Mutating a nanobody against an acyl carrier protein

The target is an acyl carrier protein from Alphaproteobacteria.

Target sequence: MVDLRDRVSRVIAERFHVSSERITEIATLDDDLGATSIDRVEVVMSLEDEFKIDISDDQASRLHTVADVLACVMESVAKGRPTSANPPA

Starting nanobody, numbered sequentially along the chain: QVQLVESGGGLVQTGGSLRLSCAASGRTSDTKTVGWFRQAPGKEREFVSSIILLFGVTFYANSVKGRFTISRDNAKNTVYLQMNSLKAEDTAVYYCAAAERYATPDDFEPAVDYWGQGTQVTVSS

Predicted complex (target, then binder):
Amino acid sequence: MVDLRDRVSRVIAERFHVSSERITEIATLDDDLGATSIDRVEVVMSLEDEFKIDISDDQASRLHTVADVLACVMESVAKGRPTSANPPA
Amino acid sequence: QVQLVESGGGLVQTGGSLRLSCAASGRTSDTKTVGWFRQAPGKEREFVSSIILLFGVTFYANSVKGRFTISRDNAKNTVYLQMNSLKAEDTAVYYCAAAERYATPDDFEPAVDYWGQGTQVTVSS
């Protein structure tokens, strides 16, 4: 779980352009870390790529703090998700 | 199992406007990104616009920014493309596309799960 936390923090730091020490579990994505709606989309997509998971709309709508992100990733990794098929030609 | 049906295409003069509709039916609850591509004769299909439904975040190709607006009607499972100030170079078949994952413009086309059949837009001088 420590490795998972470090990887989540790195994704957040890169996408929100914040230093890692600001990424505490209680930090809010919008108010404390300054995330825009585009930043939230990009972090969700980066988490899906990093952990090879699909994040549902219901999960994505509940991501308010860094702790929420950690919980979402842990839940999704435990369940696993199939990847989408290639786009049709 | 999602079906996409485009409508609203047609013939319009330069400077005119059209509104395209993309009506989705079937199991639409898993659809996350919806958007529009276009293909003119002899050209590759190109990205026009997209919306990420949950977040309401919209994207536009540089060639259409300020002229086209993508929007949605949640009650009707329908996405619209309002096309204003139309130019001859906007002439193309416009395709609605939907993906069951989040996608930004560079990632959208490979992620598309469902395509519409296309609607012709012709802009005459």

Every structure and binding effect described here is computed, and none has been measured.

Problem: The binder's Ile52, in CDR2, rests against Val41 in a target helix. What does p.Ile52Leu do?

Solution: Computed binding goes down sharply, and the starting design remains the current lead. The variant has no reliable pose. Leucine is just as large and greasy but branches farther from the backbone, so shape probably matters here.

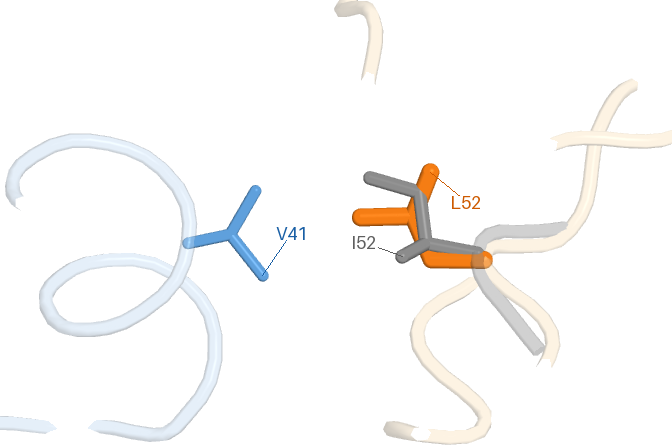
The p.Ile52Leu variant is overlaid on the earlier pose near target Val41, with the old side chain gray, the new one orange and target residues blue. Only one of the repeated predictions is pictured each time, with dashes for its possible hydrogen bonds; a bond that most other predictions lack is treated as absent in the text.

Problem: How does p.Ile52Asp affect the same nonpolar contact with target Val41?

Solution: This variant comes out far behind in the prediction and is dropped. Its placement is uncertain, but a charged carboxylate would be costly to bury against valine.

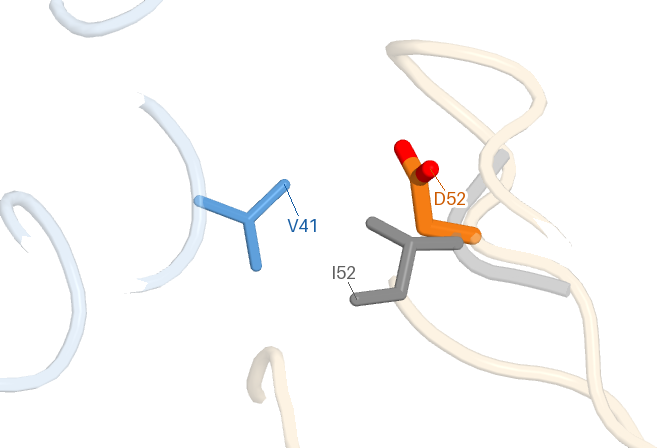
The p.Ile52Asp variant is overlaid on the earlier pose beside target Val41.

Problem: The binder's Ala111, in CDR3, has no steady contact with the target. What follows from p.Ala111Leu?

Solution: The variant is far inferior by the score, so the current lead stands. No dependable complex emerges, and the contacts do not explain the loss.

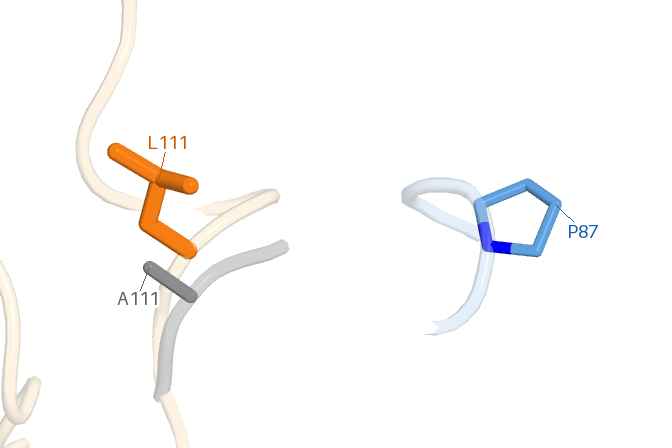
The p.Ala111Leu mutation is shown with target Pro87.

Problem: The binder's Tyr102, in CDR3, lies against the target's helical Val44 and Met45 and hydrogen-bonds to its Asp57. How does p.Tyr102Leu fare?

Solution: Computed binding falls steeply, and tyrosine stays. The variant cannot be placed with confidence. Leucine is hydrophobic but offers neither a flat ring nor a hydroxyl, and both may count.

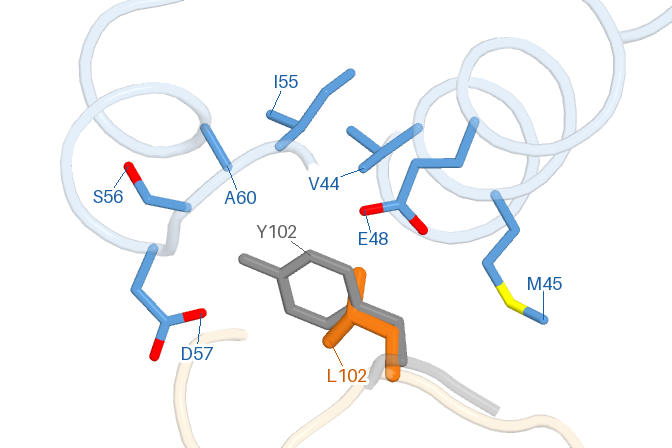
The p.Tyr102Leu mutation is shown among target residues including Val44, Met45 and Asp57.

Problem: The binder's Arg101, in CDR3, only grazes target Glu48, Asp49 and Ser84. What is the effect of p.Arg101Lys?

Solution: The prediction is about level, and arginine is retained. Lysine makes no steady target contact. It keeps the positive charge, and there was probably little interaction to lose.

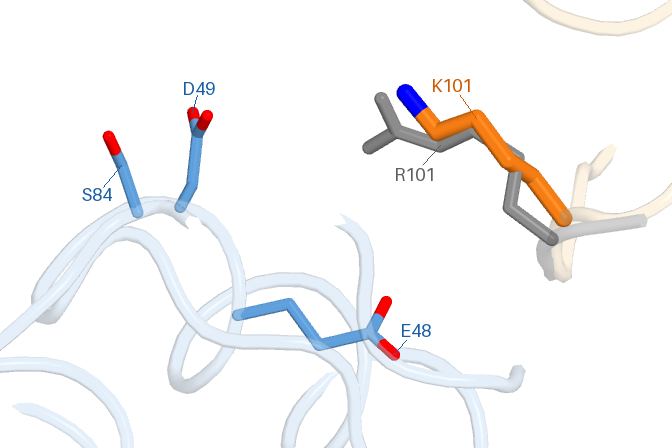
The p.Arg101Lys mutation is shown with target Glu48, Asp49 and Ser84.

Problem: The binder's Val112, in CDR3, makes no lasting contact with the target. What happens with p.Val112Ile?

Solution: Computed binding goes up, and this variant becomes the current lead. Isoleucine has no lasting target contact either, so the interface does not explain the gain. Its extra carbon might help support the loop.

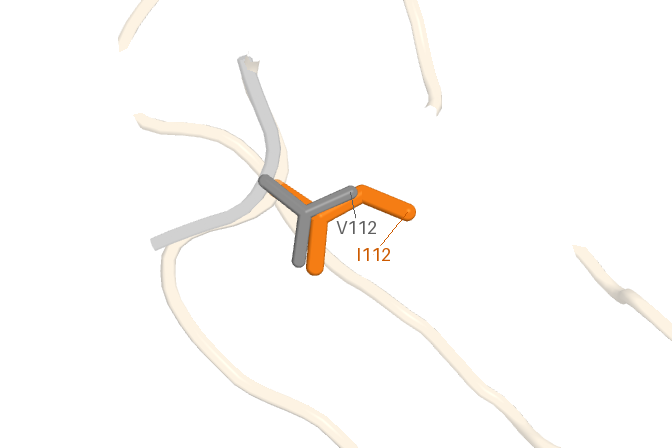
The p.Val112Ile mutation is shown, with no target residue close enough to draw.

Problem: The binder's Thr104, in CDR3, sits against target Met45. What does p.Thr104Arg change?

Solution: The variant comes out ahead in the prediction and takes over as the current lead. Arg104 keeps the Met45 contact and forms salt bridges with Glu42 and Asp49 on the same target helix, while the binder's Ile52 now also touches Met45. Reaching these acids with a long, positive side chain seems to outweigh coming near the like charge of target Arg15.

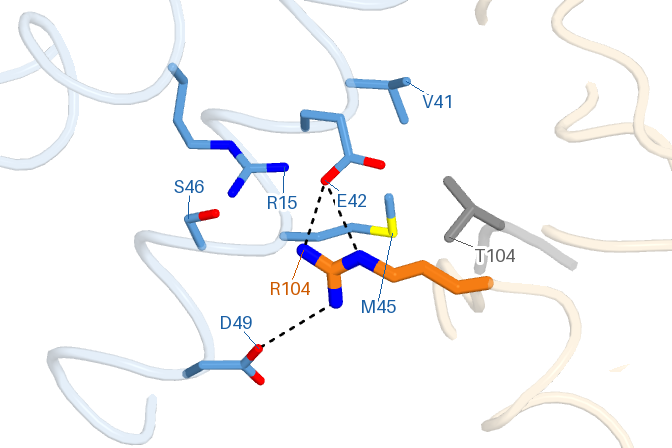
The p.Thr104Arg mutation is shown with target residues including Arg15, Glu42, Met45 and Asp49.

Problem: In the current lead, the binder's Tyr102 still touches target Val44 and Met45 and hydrogen-bonds to Asp57. Where does p.Tyr102His leave the design?

Solution: It lands far behind in the prediction and is set aside. Histidine touches Met45 and hydrogen-bonds to both Glu48 and Asp57, but loses Val44. Polar bonds apparently cannot make up for a smaller, less hydrophobic ring.

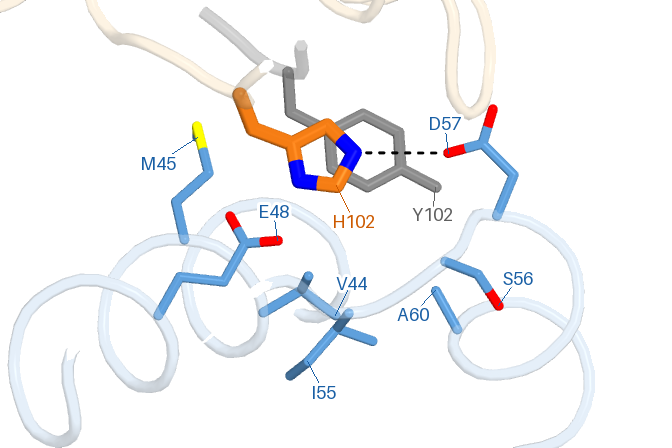
The p.Tyr102His mutation is shown with target residues including Val44, Met45, Glu48 and Asp57.

Problem: What does p.Tyr102Val do to the binder's hold on target Val44, Met45 and Asp57?

Solution: By the score, valine is greatly inferior, and the current lead is unchanged. No trustworthy pose is found. Valine is probably too short to cover the nonpolar patch, and its side chain cannot hydrogen-bond.

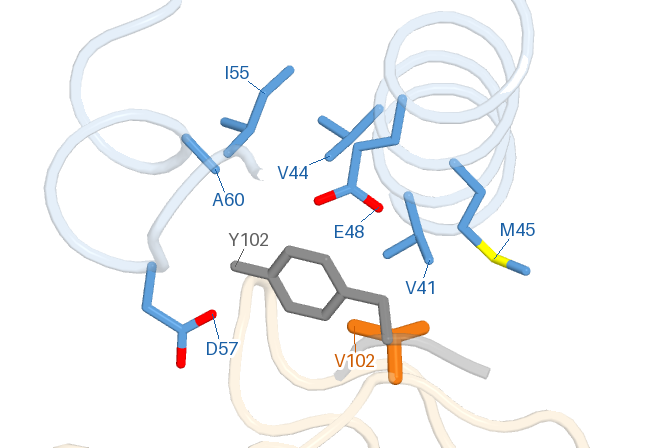
The p.Tyr102Val mutation is shown near target residues including Val44, Met45 and Asp57.

Problem: The binder's Ile52 now touches both Val41 and Met45 of the target. How does p.Ile52Thr compare?

Solution: Computed binding drops a long way, so isoleucine stays. The pose is unresolved. Threonine branches as isoleucine does, but is smaller and more polar, which likely suits this greasy surface poorly.

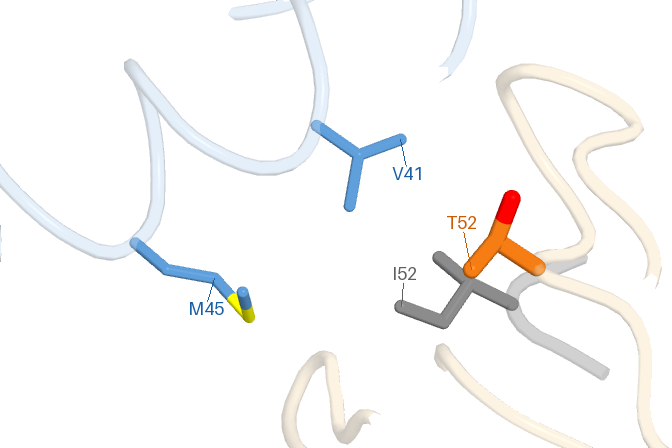
The p.Ile52Thr mutation is shown with target Val41 and Met45.

Problem: The binder's Phe55, in CDR2, leans on the target's helical Arg40 and Val41. What comes of p.Phe55Ile?

Solution: The variant trails far behind in the prediction and is discarded. It has no convincing placement. A compact, branched side chain may be unable to cover the helix as a broad ring does.

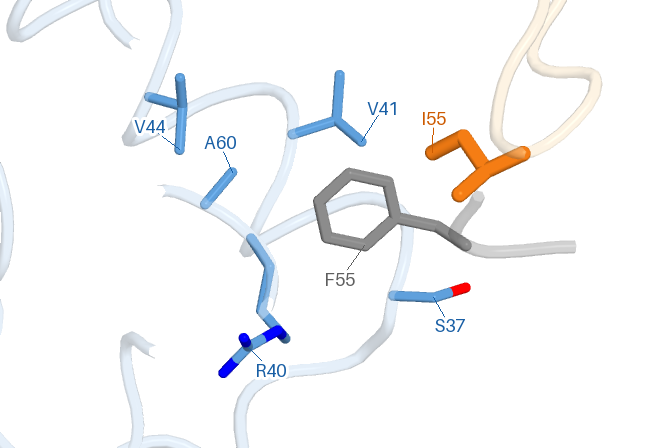
The p.Phe55Ile mutation is shown with target residues including Arg40 and Val41.

Problem: The binder's Ala111 still lacks a steady target contact. What does p.Ala111Leu do in the current lead, which carries Ile112 and Arg104?

Solution: This time the variant is superior by the score, and it becomes the current lead. Leu111 has no steady target contact, so the cause is unclear. The same mutation fared very poorly in the starting design, which suggests that its effect depends on the surrounding loop, though the roles of Ile112 and Arg104 cannot be separated.

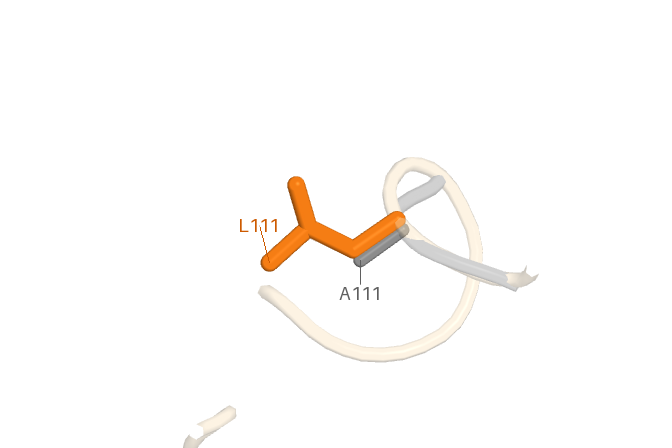
The p.Ala111Leu mutation is shown, with no target residue within drawing range.

Problem: With the binder's Ile52 against target Val41 and Met45, what results from p.Ile52Met?

Solution: Computed binding goes down heavily, and the mutation is left out. Again the pose is unreliable. Methionine is nonpolar but flexible and unbranched. Together with leucine, aspartate and threonine, it suggests that this position needs both the shape and the greasiness of isoleucine.

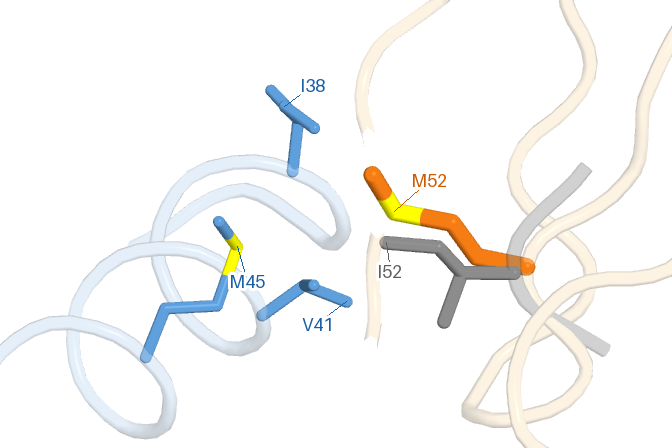
The p.Ile52Met mutation is shown with target Ile38, Val41 and Met45.

Problem: The binder's Ala103, in CDR3, just brushes target Met45. How does p.Ala103Trp turn out?

Solution: The prediction puts it far behind, and alanine is kept. No firm pose is obtained. The bulky indole may crowd the interface or displace the neighbouring binder residues Tyr102 and Arg104.

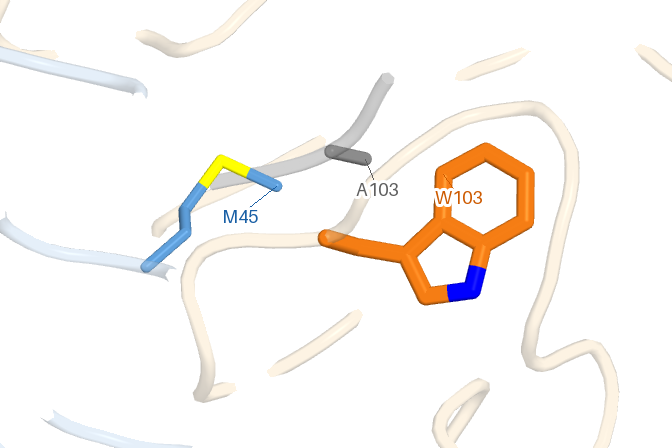
The p.Ala103Trp mutation is shown beside target Met45.

Problem: The binder's Arg104 forms salt bridges with target Glu42 and Asp49, touches Met45, lies near Arg15 and by now hydrogen-bonds to Ser46. What does p.Arg104Lys do?

Solution: Computed binding goes down, so arginine remains. Lysine keeps Glu42 and Met45 and is no longer close to Arg15, but loses Asp49 and Ser46. The binder's Ile52 also loses its Met45 contact. Arginine's broad guanidinium group can probably engage partners that lysine's amine cannot reach all at once.

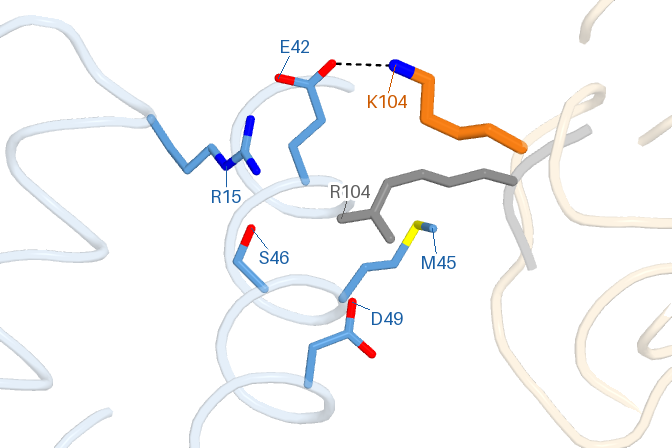
The p.Arg104Lys mutation is shown with target Arg15, Glu42, Met45, Ser46 and Asp49.

Problem: The binder's Tyr102 sets its ring against target Val44 and Met45 and hydrogen-bonds to Asp57. What is the outcome of p.Tyr102Phe?

Solution: The variant is inferior by the score and is not adopted, though the loss is milder than with leucine, histidine or valine. Phenylalanine keeps Val44 and Met45 and adds Ala60, but the Asp57 hydrogen bond is gone. The ring seems to do much of the work, with the hydroxyl adding to it.

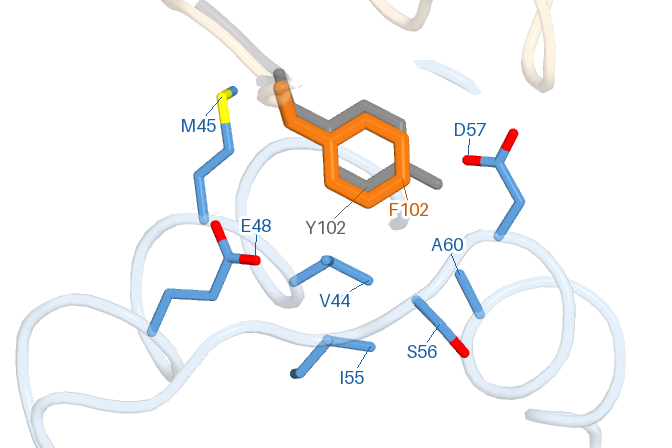
The p.Tyr102Phe mutation is shown with target residues including Val44, Met45, Asp57 and Ala60.

Problem: The binder's Phe55 now touches target Ala60 as well as Arg40 and Val41. How does p.Phe55Leu perform?

Solution: It comes out far behind in the prediction, and the current lead holds. As with isoleucine, the pose is in doubt, suggesting that hydrophobicity without the ring's size and flatness is insufficient.

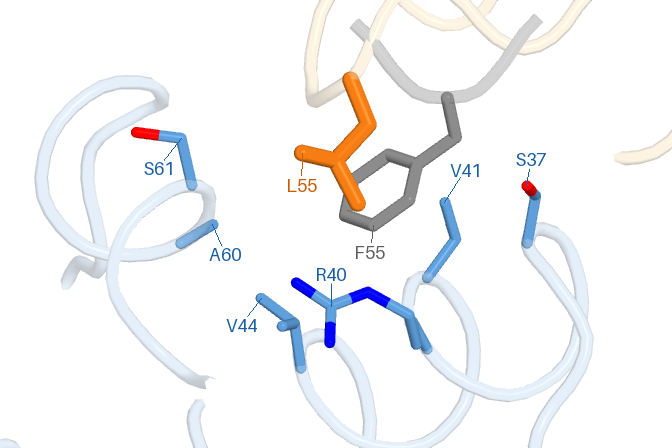
The p.Phe55Leu mutation is shown with target residues including Arg40, Val41 and Ala60.

Problem: What happens when p.Tyr102Asp replaces the binder side chain that meets target Val44, Met45 and Asp57?

Solution: Computed binding plunges, and tyrosine is kept. There is no credible pose to inspect. Aspartate removes the ring and would likely be repelled by the target's nearby Glu48 and Asp57.

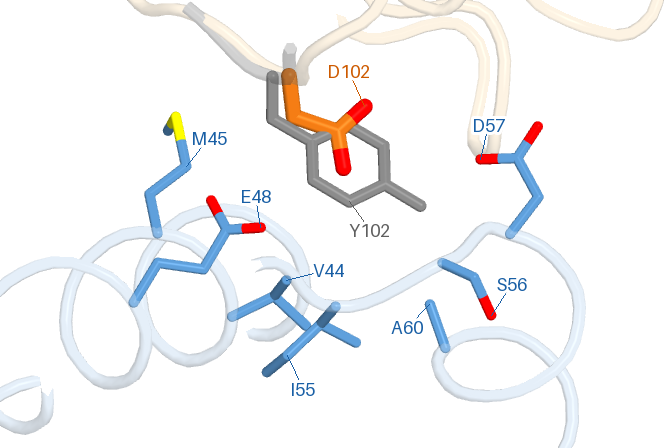
The p.Tyr102Asp variant is overlaid on the earlier pose near target residues including Val44, Met45, Glu48 and Asp57.

The best design overall carries p.Thr104Arg, p.Ala111Leu and p.Val112Ile. It comes out far ahead of the start in the prediction, and its modelled interface is moderately confident.

Final nanobody sequence: QVQLVESGGGLVQTGGSLRLSCAASGRTSDTKTVGWFRQAPGKEREFVSSIILLFGVTFYANSVKGRFTISRDNAKNTVYLQMNSLKAEDTAVYYCAAAERYARPDDFEPLIDYWGQGTQVTVSS

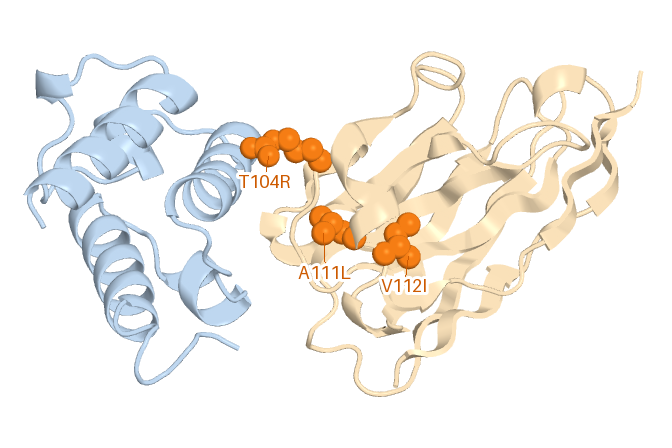
The whole final complex is shown with the target pale blue, the binder pale orange and the side chains that differ from the start as orange spheres.

The predictions favor a binder that closely covers the target's nonpolar Val41, Val44 and Met45 and pairs with the acids beside them. On the binder, that means isoleucine at 52, an aromatic phenylalanine at 55, tyrosine at 102 to combine packing with a hydrogen bond to target Asp57, and arginine at 104 to span target Glu42 and Asp49. Leu111 and Ile112 are favored without steady target contacts, the leucine only in the already mutated loop.

Other contacts complete the modelled interface, though their importance is less certain. The binder's Lys32 hydrogen-bonds to the backbone of target Ile55, its Leu54 touches target Asp57 and Ala60, and its Val57 covers target Ser37, Ile38 and Val41. In the final model, the binder's Arg101 also forms salt bridges with target Glu48 and Asp54.

The predictions disfavor polar or differently shaped side chains at binder position 52, aliphatic replacements at 55 and 102, histidine or aspartate at 102, and tryptophan's bulk at 103. Even phenylalanine at 102 and lysine at 104, close relatives of the favored residues, lower computed binding.